Student: The target is a RelE/StbE family type II toxin-antitoxin mRNA interferase toxin from Candidatus Nomurabacteria.

Target sequence: MKIIPGKKFEKKVAKLPLVVQKALSSKLIIFVSNPFAVVLNNHQLHREKKQYRSINITADYRILYEQYDEDTVRLIDIDTHSNLY

Starting nanobody sequence: QVQLQESGGGLVQAGGSLRLSCAASEHTPSFEGMGWFRQAPGKEREFVAAILRIDGDTYYADSVKGRFTISRDNAKRTQYLQMSSLKPEDTAVYYCAAFVYDPDDPLKAYELYWGQGTQVTVSS

The two are predicted to dock like this:
Amino acid sequence: MKIIPGKKFEKKVAKLPLVVQKALSSKLIIFVSNPFAVVLNNHQLHREKKQYRSINITADYRILYEQYDEDTVRLIDIDTHSNLY
Amino acid sequence: QVQLQESGGGLVQAGGSLRLSCAASEHTPSFEGMGWFRQAPGKEREFVAAILRIDGDTYYADSVKGRFTISRDNAKRTQYLQMSSLKPEDTAVYYCAAFVYDPDDPLKAYELYWGQGTQVTVSS
């Protein structure tokens, strides 16, 4: 699996606390190996955002991603649960 | 082009210890992190441990926390998994993995590269 970070995603990550950035890296390692690992709580979003899926990074932070093709995902956004949903 | 070579697997009695090593090739791009995964027969590959490039922070699966320790030697481009208090359920093929980002690649993608695996067998 390949992970392509979007420009919006990259800019937001750069402004996050370092502890969140490190948690992101650790979860991406798991995600590439098994996208549906229980710890990630991977699920599809609803309505106008149903092309996106969400995974958990910390207790509060999530990423949104899109399946681009069979082996490639694009990282769309990162923020707290309340700001994304 | 990333090549990873595992070593240190073998047969050990329950309660014993082993140290796994994983060396990366000289031509390996910068790693964002390295880690270990394992796969027992008939089961899915599962995460064991990771060590990040930034600060060398470590992460462990709950099933191995307190018993396994991941470390690295940047000068040797090598990471280690020290396994202690081994149990029969730790029996698996252990895979070294590297999480790589090459900013010079036109795709600018992150990828996970795998070693070929080393067998660890824990007898009761």

Tutor: All structures and binding effects here come from computation, not measurement.

Student: Numbering sequentially, the binder's I54 in CDR2 grazes target K22. Is I54F predicted to strengthen binding?

Tutor: No, predicted binding gets weaker. The mutant has no reliable pose, so crowding by the larger ring is only a guess. We keep I54.

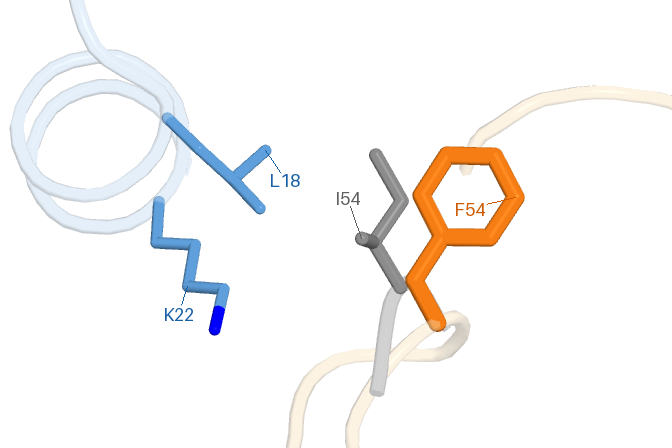
I54F near target L18 and K22, with the old side chain gray, the new one orange and target residues blue. Only one of the repeated predictions is pictured each time, with dashes for its possible hydrogen bonds; a bond that most other predictions lack is treated as absent in the text.

Student: Say we engineer I54L/D55T/D57L/Y110F. Like I54, D55 and D57 meet target K22, but through salt bridges. In CDR3, Y110 lies against target P5 and makes a backbone hydrogen bond with I3. Predicted gain, loss, or no real change?

Tutor: A large loss, with no dependable pose, so we discard it. Removing both negative charges beside a lysine is a plausible cause, though none is tested alone.

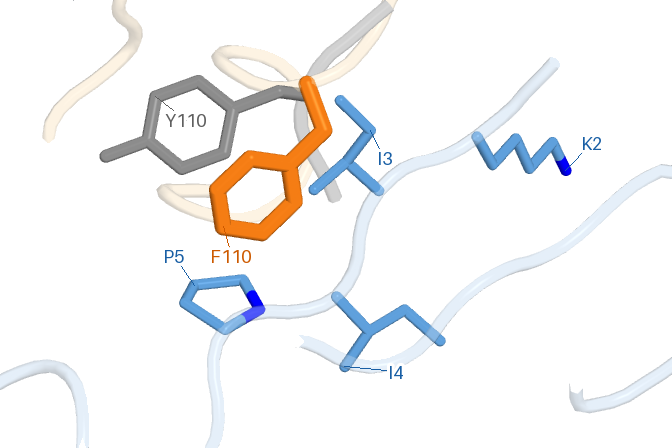
Y110F laid onto the earlier pose, beside target K2, I3, I4 and P5.

Student: Does L52V/F99L/Y101R/Y110M, which also replaces Y110, leave predicted binding unchanged? L52 touches target K22 and S25, F99 touches target L28 and I29, and Y101 has no stable partner.

Tutor: No, it goes up, and this becomes the working design. R101 forms a salt bridge with target E10. V52 meets target S25 and S26, L99 retains the old contacts, and M110 keeps the backbone bond while resting on target I3. The binder's I54 also settles against K22. The new charge pair may help, but the four replacements share the credit.

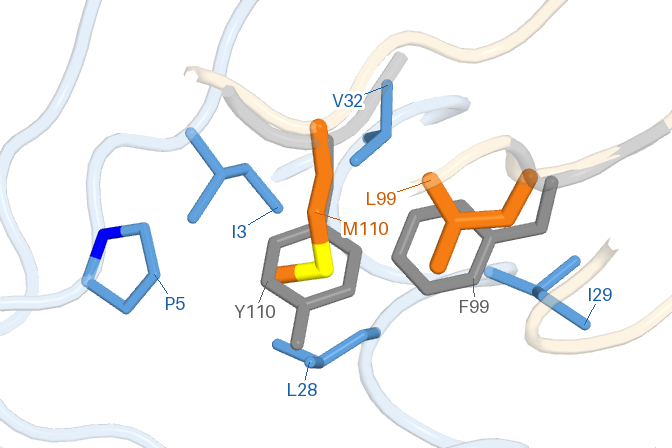
Y110M and F99L with target I3, P5, L28, I29 and V32.

Student: A109 in CDR3 rests against target K2. Should A109T strengthen binding?

Tutor: No, predicted binding stays about the same. Threonine keeps that contact, apparently with room to spare, and small contact gains elsewhere bring no clear benefit. A109 stays.

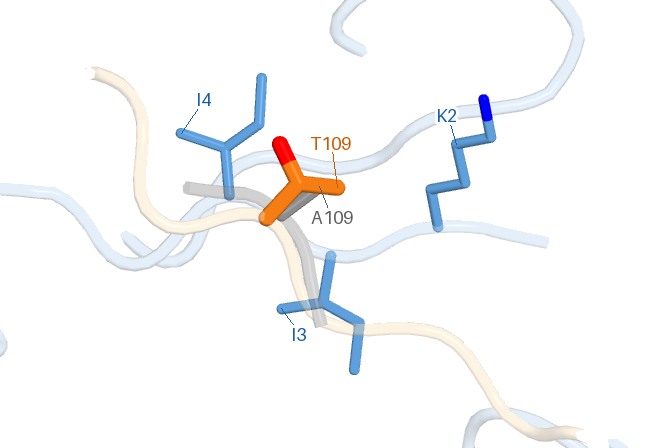
A109T beside target K2, I3 and I4.

Student: Suppose we make I54L/D55R/L99D/L112T. I54 touches target L18 and K22, and D55 pairs with K22. L99 covers target L28 and I29, and L112 covers V32 and S33. Gain, loss, or no real change?

Tutor: A large predicted loss, without a trustworthy pose, so we drop it. Arginine could repel K22, and burying aspartate against a hydrophobic patch is usually costly, but we cannot separate the effects.

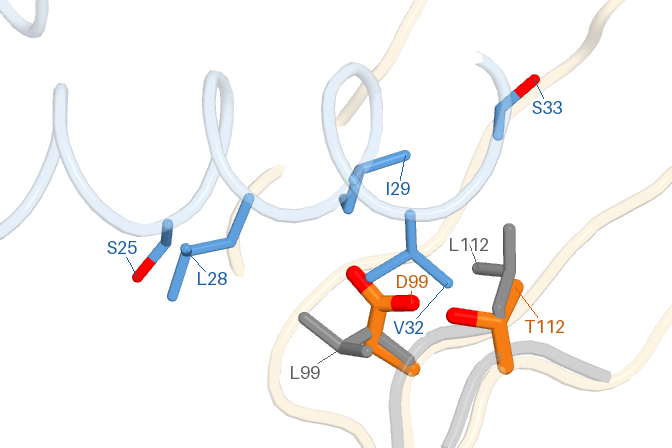
L99D and L112T laid onto the earlier pose, near target S25, L28, I29, V32 and S33.

Student: Does L99I alone, at that contact with target L28 and I29, leave binding unchanged?

Tutor: No, predicted binding falls sharply. Isoleucine keeps both contacts and adds target V32, while the binder's L112 loses target S33. Branching closer to the backbone may disturb the fit, suggesting that shape matters as well as hydrophobicity. We keep L99.

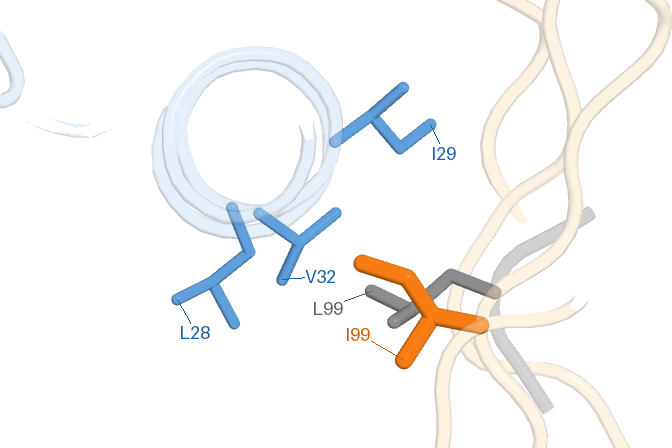
L99I with target L28, I29 and V32.

Student: E111 in CDR3 forms a salt bridge with target K2. Does E111D strengthen predicted binding?

Tutor: No, it weakens. Aspartate only brushes target M1 and K2, and the bridge disappears. Being one carbon shorter, it probably lacks the reach. E111 remains.

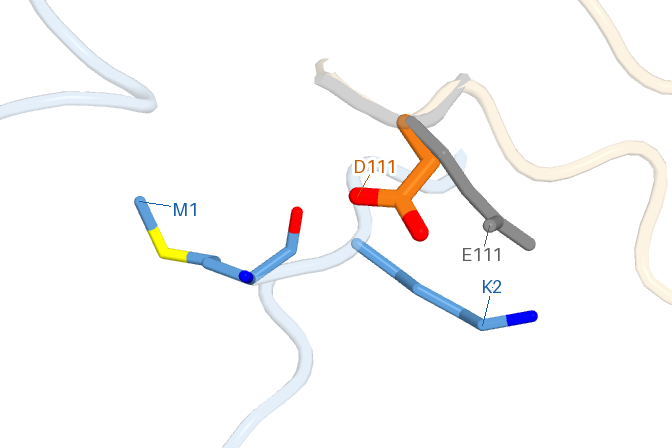
E111D near target M1 and K2.

Student: Say we introduce L107F in CDR3, where leucine touches target K7. Gain, loss, or no real change?

Tutor: No real change is predicted. The ring spreads across target G6, K7 and E10, but this polar surface probably offers it little reward. We keep L107.

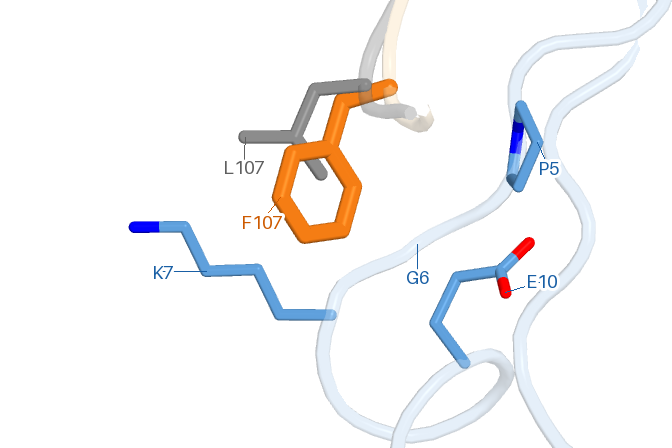
L107F with target P5, G6, K7 and E10.

Student: Does G33A/I54V/L99N/P106Y leave binding unchanged? G33 in CDR1 grazes target I29, and P106 grazes target P5 and E10. I54 meets target L18 and K22, and L99 meets L28 and I29.

Tutor: No, predicted binding drops steeply, and we discard the mutant. Its pose is too uncertain to read contacts from. Polar asparagine on the hydrophobic patch is one suspect among four.

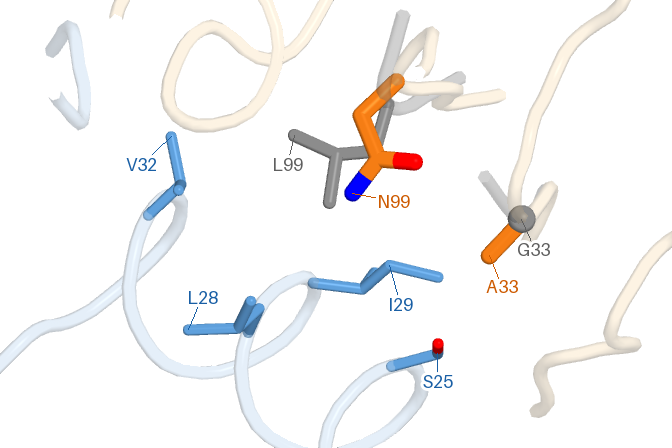
L99N and G33A laid onto the earlier pose, near target S25, L28, I29 and V32.

Student: The binder's E32 in CDR1 lightly touches target S25. Is E32L expected to strengthen binding?

Tutor: No, predicted binding gets weaker, even though the binder's K108 gains a salt bridge with target E10. Leucine still only skims S25. The contacts don't explain the loss, though leucine gives up any chance of hydrogen bonding to the serine. E32 stays.

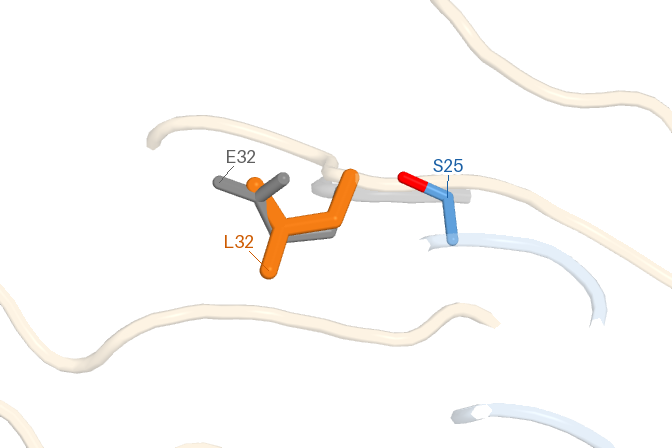
E32L beside target S25.

Student: Say we make Y59F in CDR2, where tyrosine lies against target S26. Gain, loss, or no real change?

Tutor: A predicted gain, and it joins the working design. F59 touches target K22 and A23 as well as S26, and the binder's M110 picks up target P5. Without its hydroxyl, the ring may sit more comfortably against the helix.

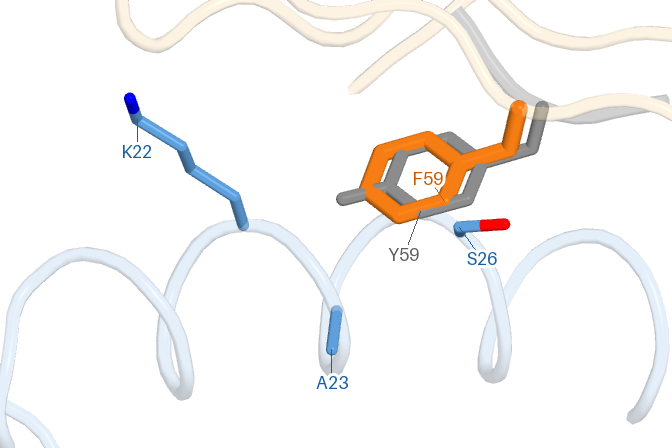
Y59F with target K22, A23 and S26.

Student: With F59 in place, E32 still grazes target S25. Does E32L now leave binding unchanged?

Tutor: No, predicted binding goes down, this time by a lot. Leucine again makes only glancing contact with S25. Both backgrounds favor keeping glutamate, perhaps for its polarity, but the contacts don't account for the size of the drop.

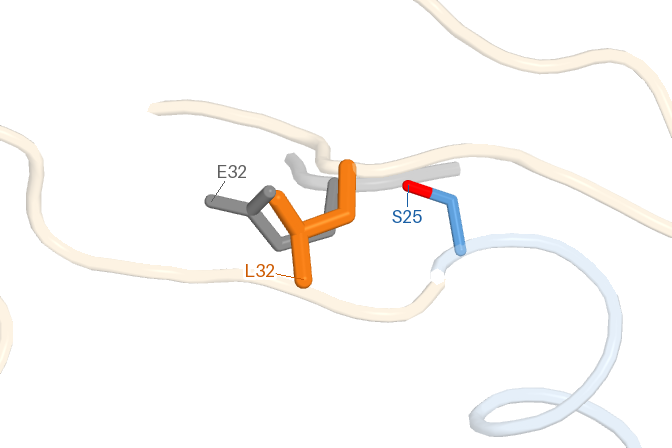
E32L near target S25 in the F59 background.

Student: Should V52M/D55Q/D57G/M110L strengthen binding? V52 touches target K22, S25 and S26, and both aspartates pair with K22. M110 lies against target I3 and P5, with its backbone bonded to I3.

Tutor: No, predicted binding is far weaker, so we reject it. M52 shifts to target S25 and I29. Q55 touches target L18 and K22, G57 hardly reaches K22, and both salt bridges vanish. L110 retains only the backbone bond. Lost charge pairing and looser packing probably both contribute.

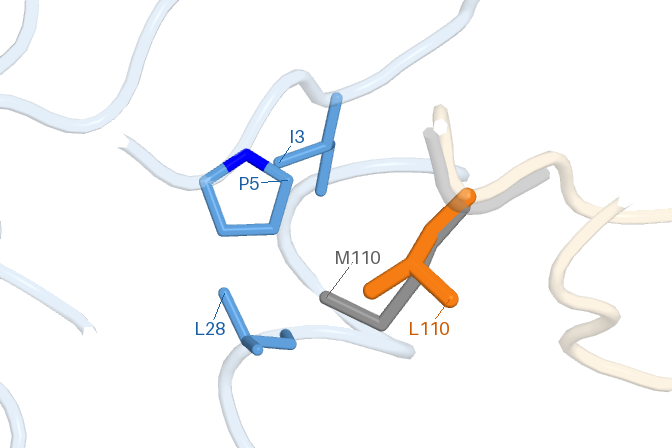
M110L with target I3, P5 and L28.

Student: Suppose we engineer P29D in the binder's CDR1, where proline makes no lasting target contact. Gain, loss, or no real change?

Tutor: A predicted gain, which enters the working design. Aspartate has no lasting contact either, so the interface doesn't explain it. Altered loop flexibility or attraction to the lysine-rich target are possibilities.

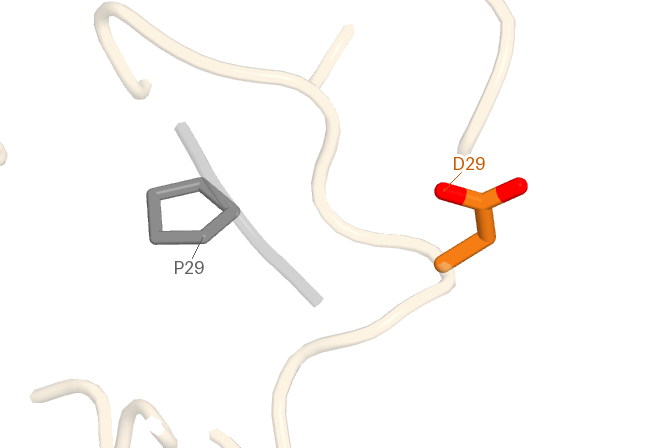
P29D, with the old binder laid onto the new pose and no target residue close enough to draw.

Student: Does F59A/A109P/E111Y/L112F leave binding unchanged? F59 covers target K22, A23 and S26. A109 skims target K2, I3 and I4, E111 touches K2, and L112 meets target V32 and S33.

Tutor: No, predicted binding falls a long way, and we discard it. A59 only brushes S26, and the binder's D57 loses its bridge to K22. P109 and Y111 touch K2, while F112 shifts to target I29 and V32. Removing the ring at 59 may loosen CDR2's grip, though the other replacements could matter too.

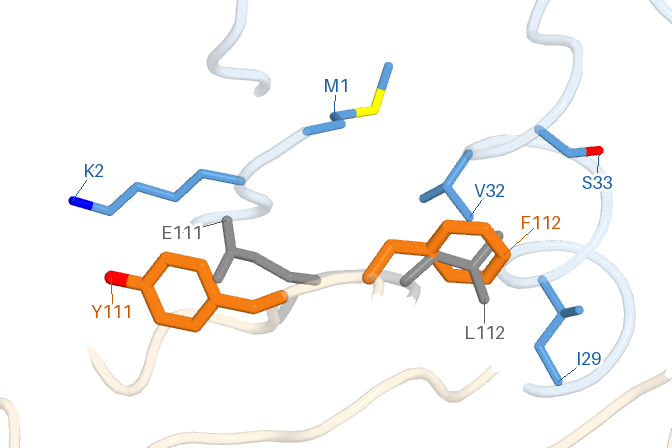
L112F and E111Y with target M1, K2, I29, V32 and S33.

Student: The binder's G33 only just reaches target I29. Does G33A alone strengthen predicted binding?

Tutor: No, it stays about the same. Alanine rests against I29, as the binder's L112 now does, so a methyl group seems to fit without adding much. This also makes G33A an unlikely sole cause of its earlier mutant's loss. We keep G33.

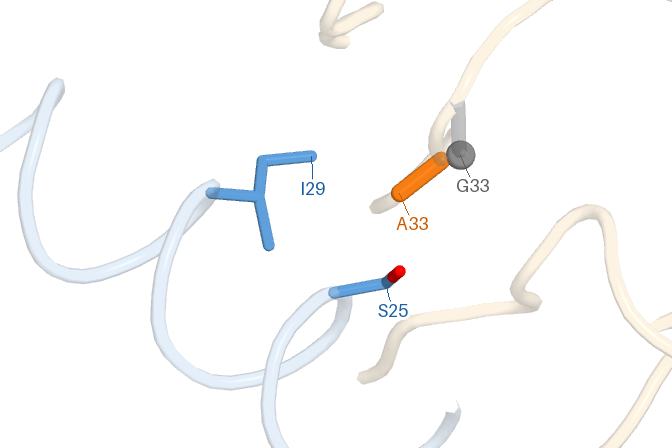
G33A beside target S25 and I29.

Student: Say we make A50L/D57M/K108M/M110W. A50 grazes target S26 and I29, and D57 pairs with target K22. K108 skims target I3, P5 and E10, while M110 holds I3 and P5. Gain, loss, or no real change?

Tutor: A large predicted loss, so we leave it behind. L50 presses against S26 and I29, and W110 keeps the old contacts while adding target F9 and L28. But M57 cannot form the salt bridge, M108 only brushes P5, and the binder's V52, I54 and L99 each lose a contact. The added bulk may displace its neighbors.

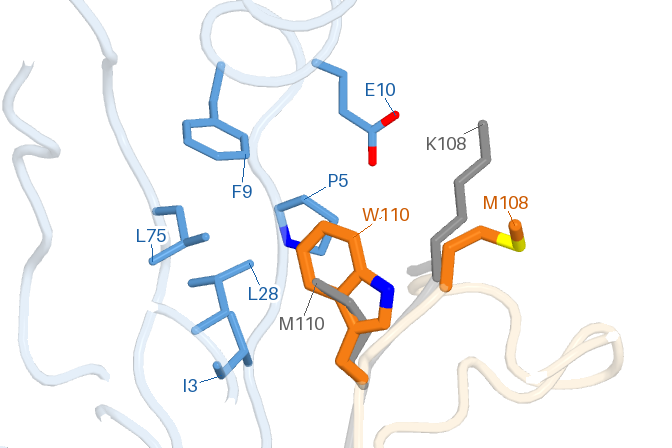
M110W and K108M with target I3, P5, F9, E10, L28 and L75.

Student: Which design comes out best overall?

Tutor: The working design, carrying P29D/L52V/Y59F/F99L/Y101R/Y110M. Its modelled interface is confident, and it is predicted to bind far better than the start.

Final sequence: QVQLQESGGGLVQAGGSLRLSCAASEHTDSFEGMGWFRQAPGKEREFVAAIVRIDGDTFYADSVKGRFTISRDNAKRTQYLQMSSLKPEDTAVYYCAALVRDPDDPLKAMELYWGQGTQVTVSS

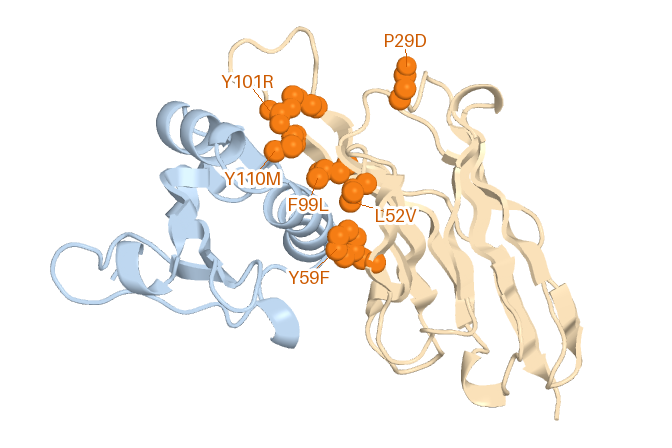
The final complex, with the target pale blue, the binder pale orange and side chains that differ from the start as orange spheres.

Student: So what does this target want from a binder?

Tutor: The predictions favor closely fitting hydrophobic side chains along the target's helix. Binder V52, I54 and F59 cover the stretch from target L18 to S26. Binder L99 and L112, with framework F37, F47 and W114, cover target L28, I29, I30, V32 and S33. At the target's N-terminal strand, binder M110 bonds to I3 through its backbone and lays its flexible side chain against I3 and P5.

Around these, the predictions favor complementary polar groups: binder D55 and D57 for target K22, R101 for target E10, and the longer acid E111 beside target K2. Binder E32 hydrogen-bonds to target S25 in the final model, and D29 is favored without a steady contact.

They argue against isoleucine at binder position 99, phenylalanine at 54, leucine at 32 and aspartate at 111. Removing the acids around target K22 or making binder position 99 polar also looks unfavorable, though that evidence comes only from combined replacements. Extra contact alone is no guarantee of a predicted gain.